The target is ribosomal RNA small subunit methyltransferase E from Chloroflexota, possibly just one domain of it.

Target sequence: MMHRFFIDSNFDDRFQIEFSEEISNQITRVFRMREGDQVIGFNGKGKEAVIQLDQINKNFSNGSVINSYLIDNEPKVKIHLFQSLIKAERFEYALQKCVEVGVTTFTPIISERTEVQPPSTNRIIRWKKIIQESSEQNGRSYLPQLNETQNFRCSIQNILKGSILIPWEKEMKLNLKPLINNGLTSPINIFIGPVGGFSADEIDYAKLNGAISLSLGKRIFRSETAGSVISSILLYESGDFDV

Starting binder sequence: SKLLDEFIERMEEATAAELFVLYREYIKQLAAEIQKPGSPEERKEKLKEYAKEFRKLIKELDESDGGNDPEIIEELKGLAEQVLEAIEKILKKQ

Structure prediction before any mutation:
């Protein structure tokens, strides 16, 4: 299996690909590859290339495009995950697993019960790298988008298209399966609360703005797992997990 | 009101797939009306009117027998009940 790297390029075979210092270090130190070996580059916009390594040095590596092609293995149903801020390692877990499942867009949100500070610039750079690395590993050719952090109420108010779903531990009447059976519209916008959940006032506000509060069953999912669980169910039911 | 009457008329001619789209359009139009600039008293009165409209909508859905799938009608009723409960909670906090 060829190693995959995100490379911001059009993969024009008239020019060599110059690898970043980070990719060069992975080629030499992590994967211990040699000149003549092949890797896959993807540009995050649905184009991939087979790249043969020409020169390999710790700080400088380049390669030649052997073949390039368009590929789209993205879900037809677009999921936009609005994930509440939580402790860093748990938020990163949510990103990794939701990229793996097939989530299209991520927006971090701050709500009443958020207990962590907004992310620094370095934290956002790290989150973008996590999305990139997860896409490299799982074979996606489009990079999921990471939006700026938003306030929960503003996010709800500003959604103009698609279904708006809020899994909520206190919901006693509506379940996910009937909602799927009766039709959801893409993009499916999913709001995941912080550790303490959304307040009743927040849920009332969201419902008034078109959101649907729903139960995910008799047990409570943690904030960092709920997004991947509901996204997996939605993508399975849409046929995305079929080959 | 005018919004509810239009929704009921379109609902009676809609297919199952169209019903959820129409309902979401109706909810977004109501939300926009509630959020228009106005005094707190004006917003409270609008919420009371919309609670009344949702009670009427729920009654219409209970009485529906025209060509629509009963499971879909029950789901729309559930969604409308969520909105009505939210409106009533907001009004009680006044």
């Amino acid at each position: 299996m060829m190693h995959r790297f995100f490379i911001d390029s059009n993969f024009d075979d008239r020019f060599q690909i110059e690898f970043s210092e980070e990719i060069s270090n992975q080629i030499t130190r992590v994967f211990r590859m040699r000149e003549g070996d092949q890797v896959i580059g993807f540009n995050g916009k649905g184009k991939e290339a087979v790249i043969q390594l020409d020169q390999i040095n710790k700080n400088f590596s380049n390669g030649s495009v052997i073949n390039s092609y368009l590929i789209d293995n993205e879900p037809k149903v677009k999921i936009h995950l609005f994930q509440s801020l939580i402790k860093a390692e748990r938020f990163e877990y949510a990103l990794q697993k939701c990229v793996e499942v097939g989530v299209t867009t991520f927006t971090p949100i701050i709500s009443e019960r958020t207990e962590v500070q907004p992310p620094s610039t370095n934290r956002i750079i790290r989150w973008k790298k996590i999305i990139q690395e997860s896409s490299e590993q799982n074979g996606r050719s489009y990079l999921p988008q990471l939006n700026e952090t938003q306030n929960f109420r503003c996010s709800i108010q500003n959604i103009l298209k698609g279904s708006i779903l809020i899994p909520w531990e206190k919901e006693m009447k509506l379940n996910l399966k009937p909602l799927i059976n009766n039709g959801l519209t893409s993009p499916i916008n999913i709001f995941i609360g912080p550790v303490g959940g959304f307040s009743a006032d927040e849920i009332d506000y969201a419902k008034l703005n078109g959101a649907i509060s729903l139960s995910l069953g008799k047990r409570i999912f943690r904030s960092e797992t709920a997004g991947s669980v509901i996204s997996s169910i939605l993508l399975y039911e849409s046929g995305d997990f079929d080959v | 009101s005018k919004l509810l009457d239009e929704f009921i008329e379109r609902m009676e001619e809609a297919t199952a797939a169209e019903l959820f789209v129409l309902y979401r359009e109706y909810i977004k139009q109501l939300a926009a009306e509630i959020q228009k600039p106005g005094s707190p008293e004006e917003r409270k009165e609008k919420l009371k009117e919309y609670a009344k409209e949702f009670r009427k909508l729920i009654k219409e859905l209970d009485e529906s027998d025209g060509g629509n799938d009963p499971e879909i009608i029950e789901e729309l009723k559930g969604l409308a009940e969520q909105v009505l409960e939210a409106i009533e909670k907001i009004l009680k906090k006044q």

All structures and binding changes here come from computed models of each variant, and none is measured.

Does the binder change A31->F outperform the starting design at binding the target? No, it is predicted to underperform. A31, on the binder's second helix, rests against target N209, and with phenylalanine there the complex cannot be modelled with confidence. A methyl group fits this spot, whereas a ring probably needs more room than there is. The starting sequence remains the working design, the best so far and the base for each new candidate.

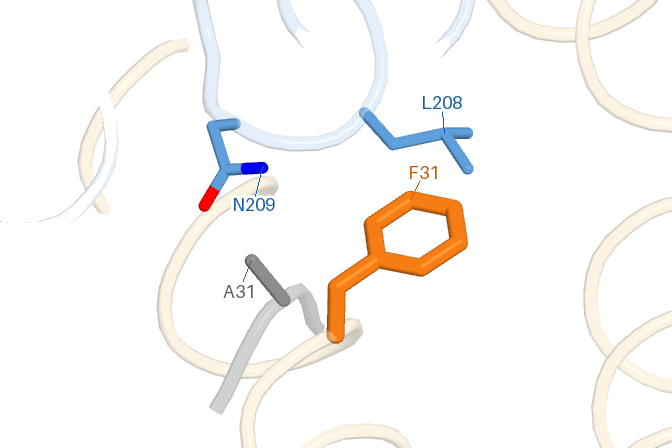
A31->F beside target L208 and N209, with the old side chain in gray, the new one in orange and the target's residues in blue. Only one of the repeated predictions is pictured each time, with dashes for its possible hydrogen bonds; some don't hold up in repeat predictions, and the text doesn't count them.

Is I27->Y likely to gain or lose affinity for the target? It is predicted to lose affinity. Binder I27, a turn earlier on the same helix, only grazes target K207, L208 and G210. The tyrosine candidate finds no reliable placement, so its contacts are unknown, but the longer, rigid side chain may crowd the surface that isoleucine just reaches.

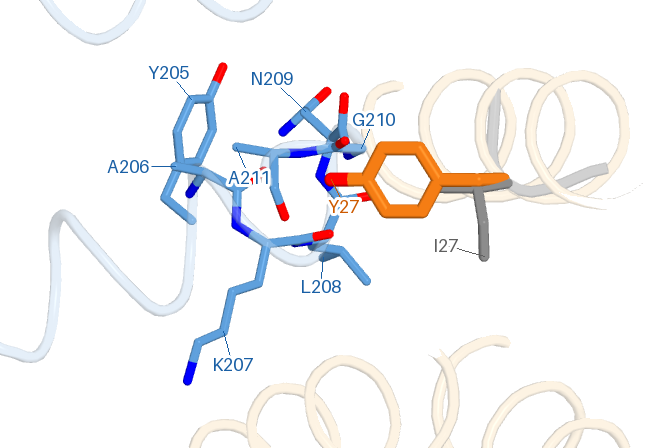
I27->Y, laid onto the earlier design's pose, near target K207, L208, N209 and G210.

In what direction, if any, would Q35->R/K89->Y move binding? Downward, the prediction says. Binder Q35 hydrogen-bonds to target Q157 and N209, while K89, on the fourth helix, forms a salt bridge with target D204. Arginine lacks glutamine's hydrogen-bond acceptor, and tyrosine lacks lysine's charge. The pose becomes uncertain, and either change could be responsible.

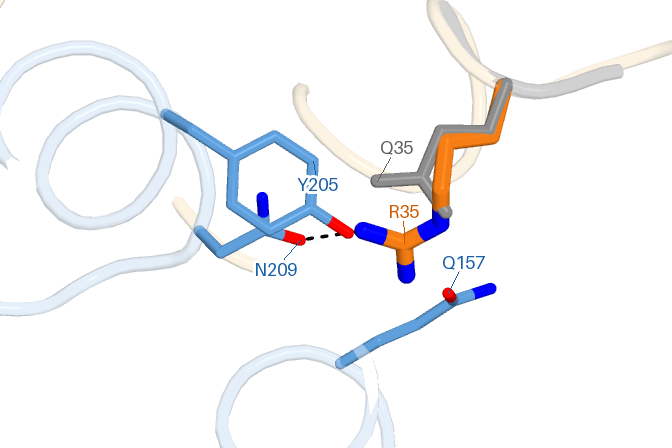
Q35->R with target Q157, Y205 and N209.

Is it correct to say that A86->L outperforms the working design? No, its modelled binding is weaker. A86, on the binder's fourth helix, lies against D204 and K207 of a target helix. Leucine offers more nonpolar surface, yet yields no dependable complex. Its shape may be a poor match for the space between these helices.

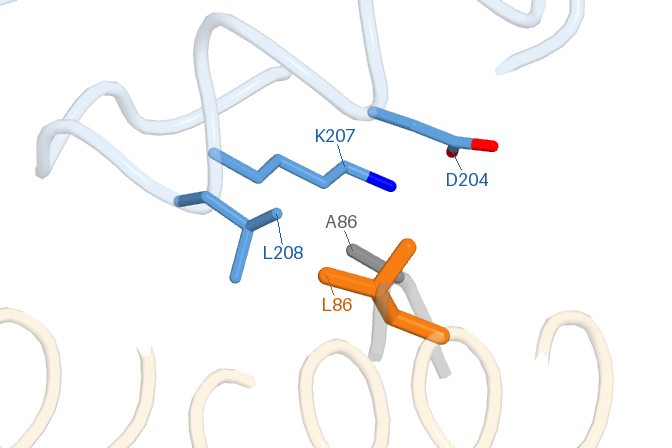
A86->L facing target D204, K207 and L208.

Should A31->P/Q82->K gain or lose affinity? It is expected to lose some, and no convincing pose emerges. Proline tends to disrupt a helix, here just where the binder meets target N209. Binder Q82, on the fourth helix, hydrogen-bonds to target E171 and the backbone of S213, and lysine would put a positive charge beside target K173 and K207. Both explanations are plausible, and this candidate cannot separate them.

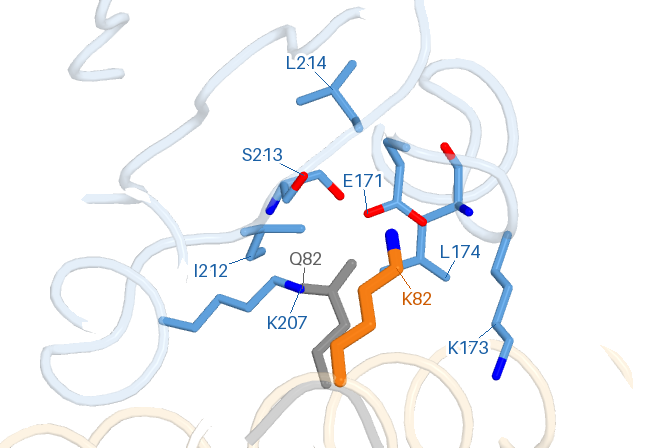
Q82->K, superimposed on the earlier design's pose, among target E171, K173, L174, K207 and S213.

Which way, if at all, would Q82->Y move binding? Predicted binding goes down. Besides making its hydrogen bonds, the binder's glutamine nestles against target L174 and K207. Tyrosine gives no trustworthy arrangement of the two chains, which suggests that a hydroxyl on a bulky ring cannot stand in for a slim, flexible amide.

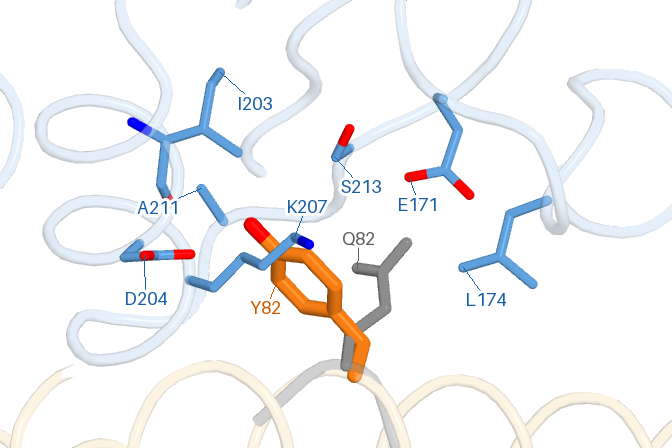
Q82->Y, set on the earlier design's pose, near target E171, L174, K207 and S213.

Does V21->D outperform the working design? Yes, it is predicted to bind better. V21, on the binder's second helix, merely brushes T185 in a target loop. Aspartate forms a hydrogen bond with that threonine, and pairing a polar group with a polar partner is the likely benefit. V21->D enters the working design.

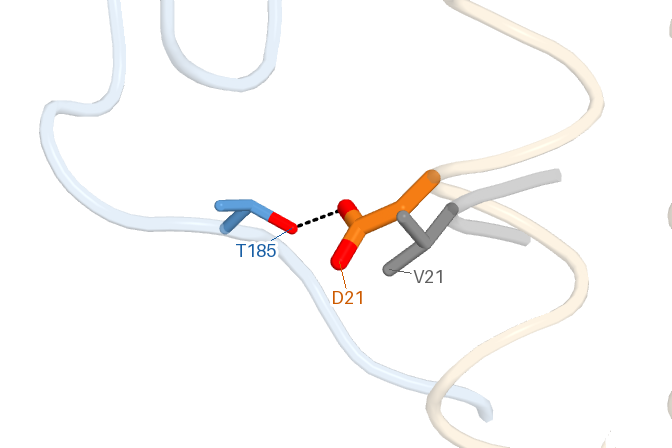
V21->D next to target T185.

Is A86->I likely to gain or lose affinity? A gain is predicted. Isoleucine keeps alanine's contacts with target D204 and K207 and also reaches L208. Other binder residues adjust: R24 hydrogen-bonds to the backbone of target G162, I27 settles against N209, and Q82 switches its hydrogen bond from E171 to K207, while E75 loosens from L179 and N182.

Leucine, tried before V21->D, has the same size but fared worse, so shape probably matters. Isoleucine branches closer to the backbone and may put its bulk where there is room. A86->I is carried forward.

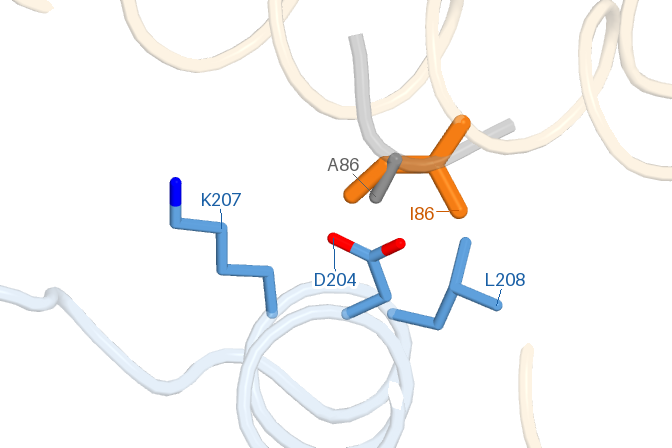
A86->I against target D204, K207 and L208.

In what direction, if any, would A17->K move binding? In neither: modelled binding stays about where it is. A17, on the binder's second helix, has no consistent partner, and lysine only skims target N182. So faint a contact apparently adds little, and the working design keeps alanine.

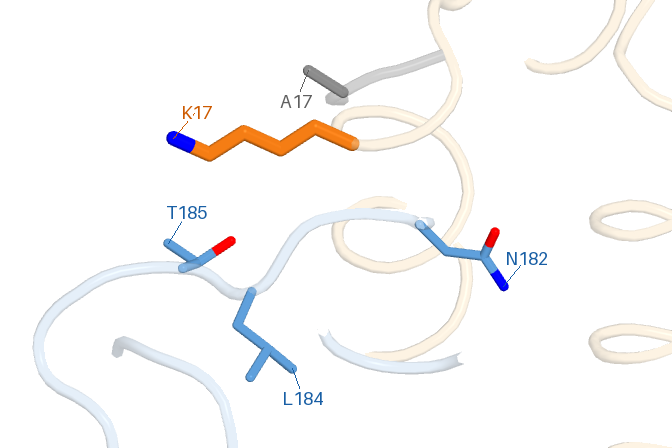
A17->K near target N182, L184 and T185.

Does K28->A bind the target better than the working design? No, it is predicted to fall short. From the second helix, binder K28 hydrogen-bonds to the backbone of target I156, Q157, I159 and N209. Alanine makes no lasting contact. Lysine's long chain and amino group suit exposed backbone carbonyls, and losing those bonds probably explains the decline.

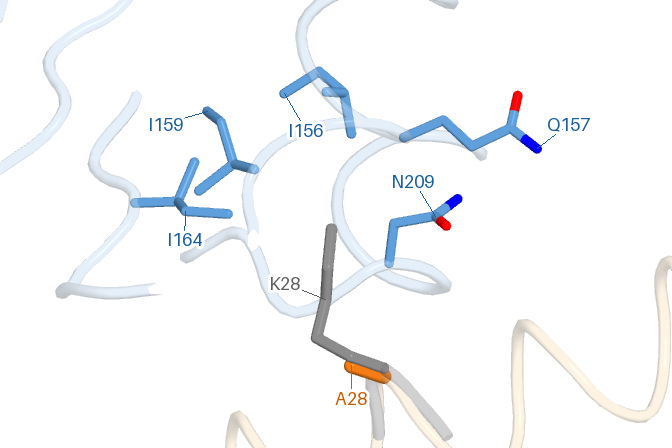
K28->A with target I156, Q157, I159 and N209.

Would I86->V gain or lose affinity? It is expected to lose a great deal. Valine still touches target D204 but gives up K207 and L208. Binder Q82 also loses its hydrogen bond to K207 and simply leans on it, while E75 moves against target P178. Valine branches as isoleucine does but is a carbon shorter, so this site seems to need reach as well as shape.

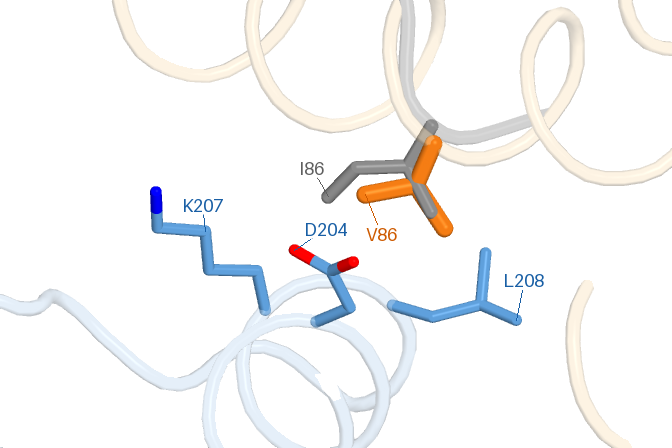
I86->V opposite target D204, K207 and L208.

Where would Q82->L take binding? Sharply downward, according to the prediction. In the working design, binder Q82 hydrogen-bonds to target K207. Leucine is similar in size but cannot make that bond, and the complex no longer takes a credible pose. The site appears to depend on the polar amide.

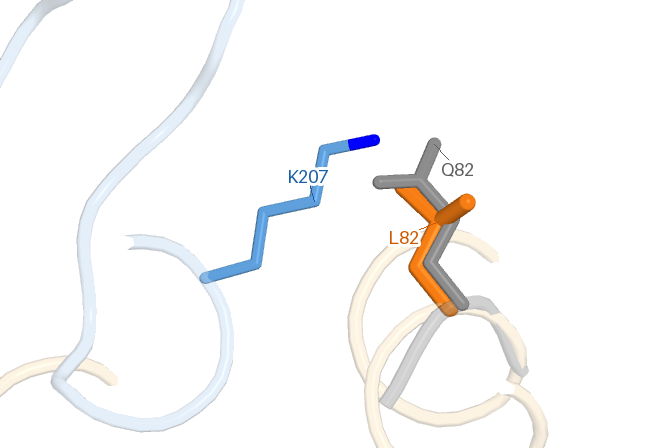
Q82->L, overlaid on the earlier design's pose, beside target K207.

Is it correct to say that E75->F/I86->K outperforms the working design? No, it is predicted to do far worse, with no well-defined complex. E75, on the binder's fourth helix, lightly touches target L174, P178, L179 and N182, where a ring might be too large. Lysine at 86 replaces isoleucine's snug fit with a positive charge near target K207 and L208. Given the result with valine, position 86 is a natural suspect, but neither change is isolated.

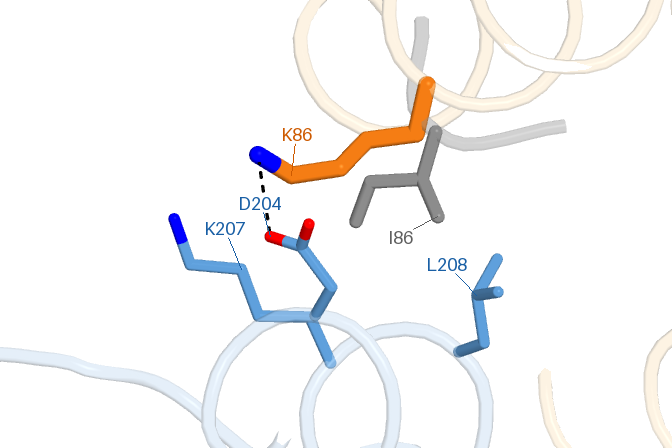
I86->K by target D204, K207 and L208.

Is I87->E/K89->F likely to gain or lose affinity? A large loss is predicted. Both changes lie on the binder's fourth helix. Glutamate puts a charge where I87 grazes the nonpolar target L208, and phenylalanine cannot keep K89's salt bridge to target D204. Either mismatch could account for the unresolved pose.

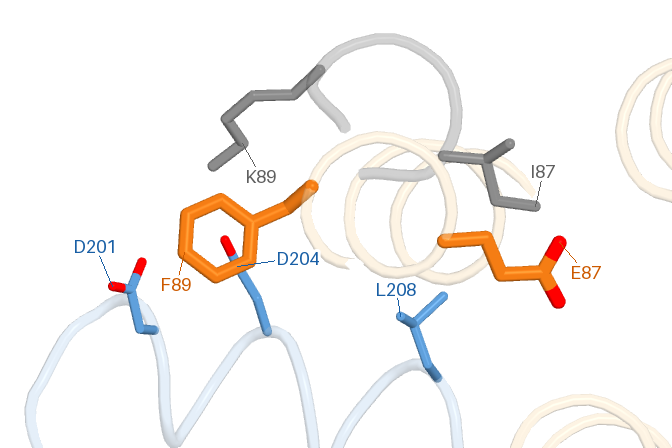
K89->F and I87->E, laid onto the earlier design's pose, with target D201, D204 and L208.

How, if at all, would I27->V move binding? Predicted binding holds roughly steady. Valine sits against target N209 and G210 just as the binder's isoleucine now does. The extra carbon seems dispensable here, and the earlier result with tyrosine fits a preference for a compact side chain. The working design retains I27.

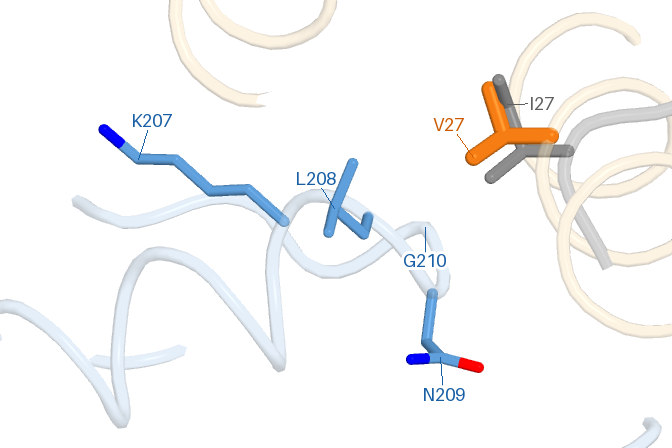
I27->V alongside target K207, L208, N209 and G210.

Does E75->I/K89->R outperform the working design? Yes, and by a wide predicted margin. Isoleucine packs against target P178, which glutamate only brushed, and arginine preserves the salt bridge to target D204. On the second helix, binder A16 now meets target N182, while A17 makes a backbone-to-backbone hydrogen bond with N182 and touches G183.

A nonpolar side chain plausibly suits the target's L174, P178 and L179 patch better than a charged one, and arginine pairs well with a carboxylate. Their separate contributions are unknown, and both join the working design.

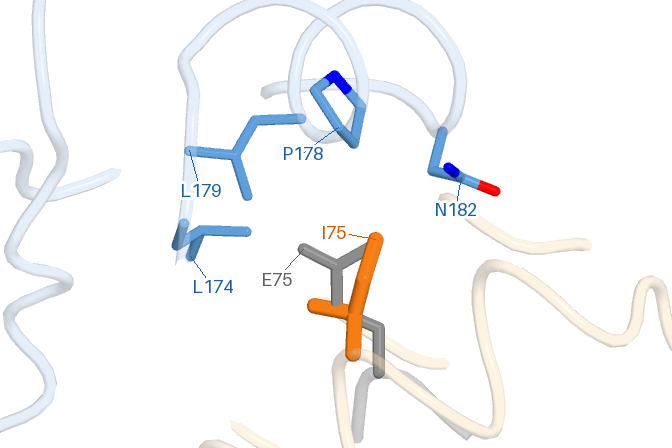
E75->I at target L174, P178, L179 and N182.

Should Q82->R gain or lose affinity? It is expected to lose affinity. Arginine gives up the hydrogen bond to target K207 and lies against K173, with its positive charge close to both lysines. Binder A17 also comes away from target G183, and binder E71 from P178. Repulsion probably contributes, although the losses with uncharged tyrosine and leucine suggest that glutamine's own size and bonding matter too.

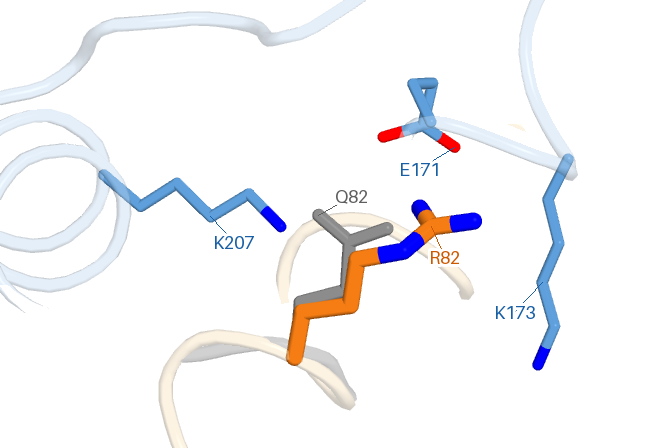
Q82->R among target E171, K173 and K207.

In what direction, if any, would A17->K/G78->I move binding? Upward, in the prediction. K17 keeps alanine's contacts with target N182 and G183 and adds a hydrogen bond to T185. On the fourth helix, G78 had no regular partner, whereas isoleucine packs against target K173 and L174. Neighbouring binder I75 extends its contact to target L174, L179 and N182. In exchange, binder F20 leaves target L179, and R24 and K28 lose their bonds to the backbone of target G162 and I156, respectively.

Filling the gap at glycine is an appealing explanation, since A17->K alone made little difference. That comparison came before E75->I/K89->R, however, and lysine now has a new bond, so the credit remains shared. Both changes are kept.

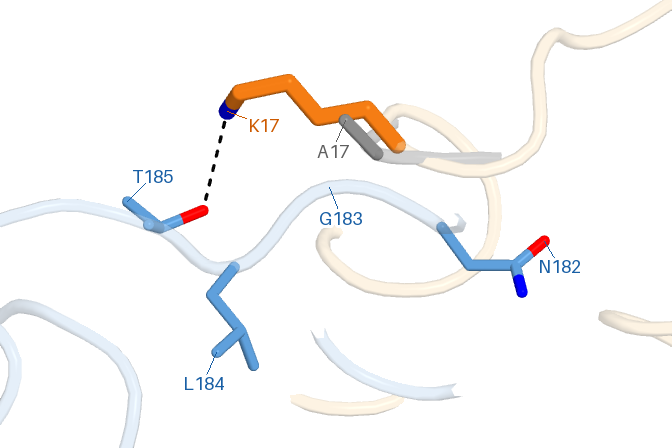
A17->K with target N182, G183, L184 and T185.

This candidate is the best overall. It carries A17->K/V21->D/E75->I/G78->I/A86->I/K89->R, has a confidently modelled interface and is predicted to bind far better than the starting design.

Final binder sequence: SKLLDEFIERMEEATAKELFDLYREYIKQLAAEIQKPGSPEERKEKLKEYAKEFRKLIKELDESDGGNDPEIIEILKILAEQVLEIIERILKKQ

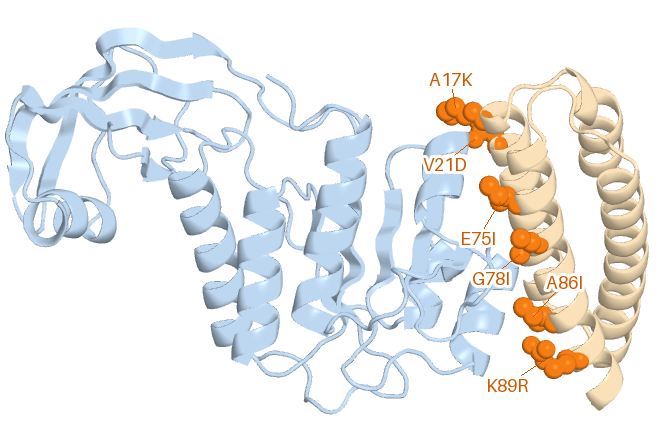
The whole final complex, with the target in pale blue, the binder in pale orange and the side chains that differ from the start as orange spheres.

The predictions favor a binder whose fourth helix supplies closely fitted nonpolar side chains. Isoleucine at 86 lies against target D204, K207 and L208, while I75, I78 and L79 cover the patch around target L174, P178 and I212. Among these, position 82 favors glutamine, which can hydrogen-bond to target E171 or K207. Position 89 appears to want a positive partner for target D204, although it was never changed alone.

On the second helix, the predictions favor lysine at 28 to reach the target backbone around I159 and aspartate at 21 to bond with target T185, which binder K17 also reaches. Isoleucine or valine at 27 and alanine at 31 fit beside target N209, and binder Q35 links it with Q157.

The models argue against aromatic rings at 27 and 31, shortening K28, leucine or valine at 86, and tyrosine, leucine or arginine at 82. More tentatively, since the evidence comes from paired changes, they also disfavor proline at 31, a charge at 86 or 87, and giving up the salt bridge at 89.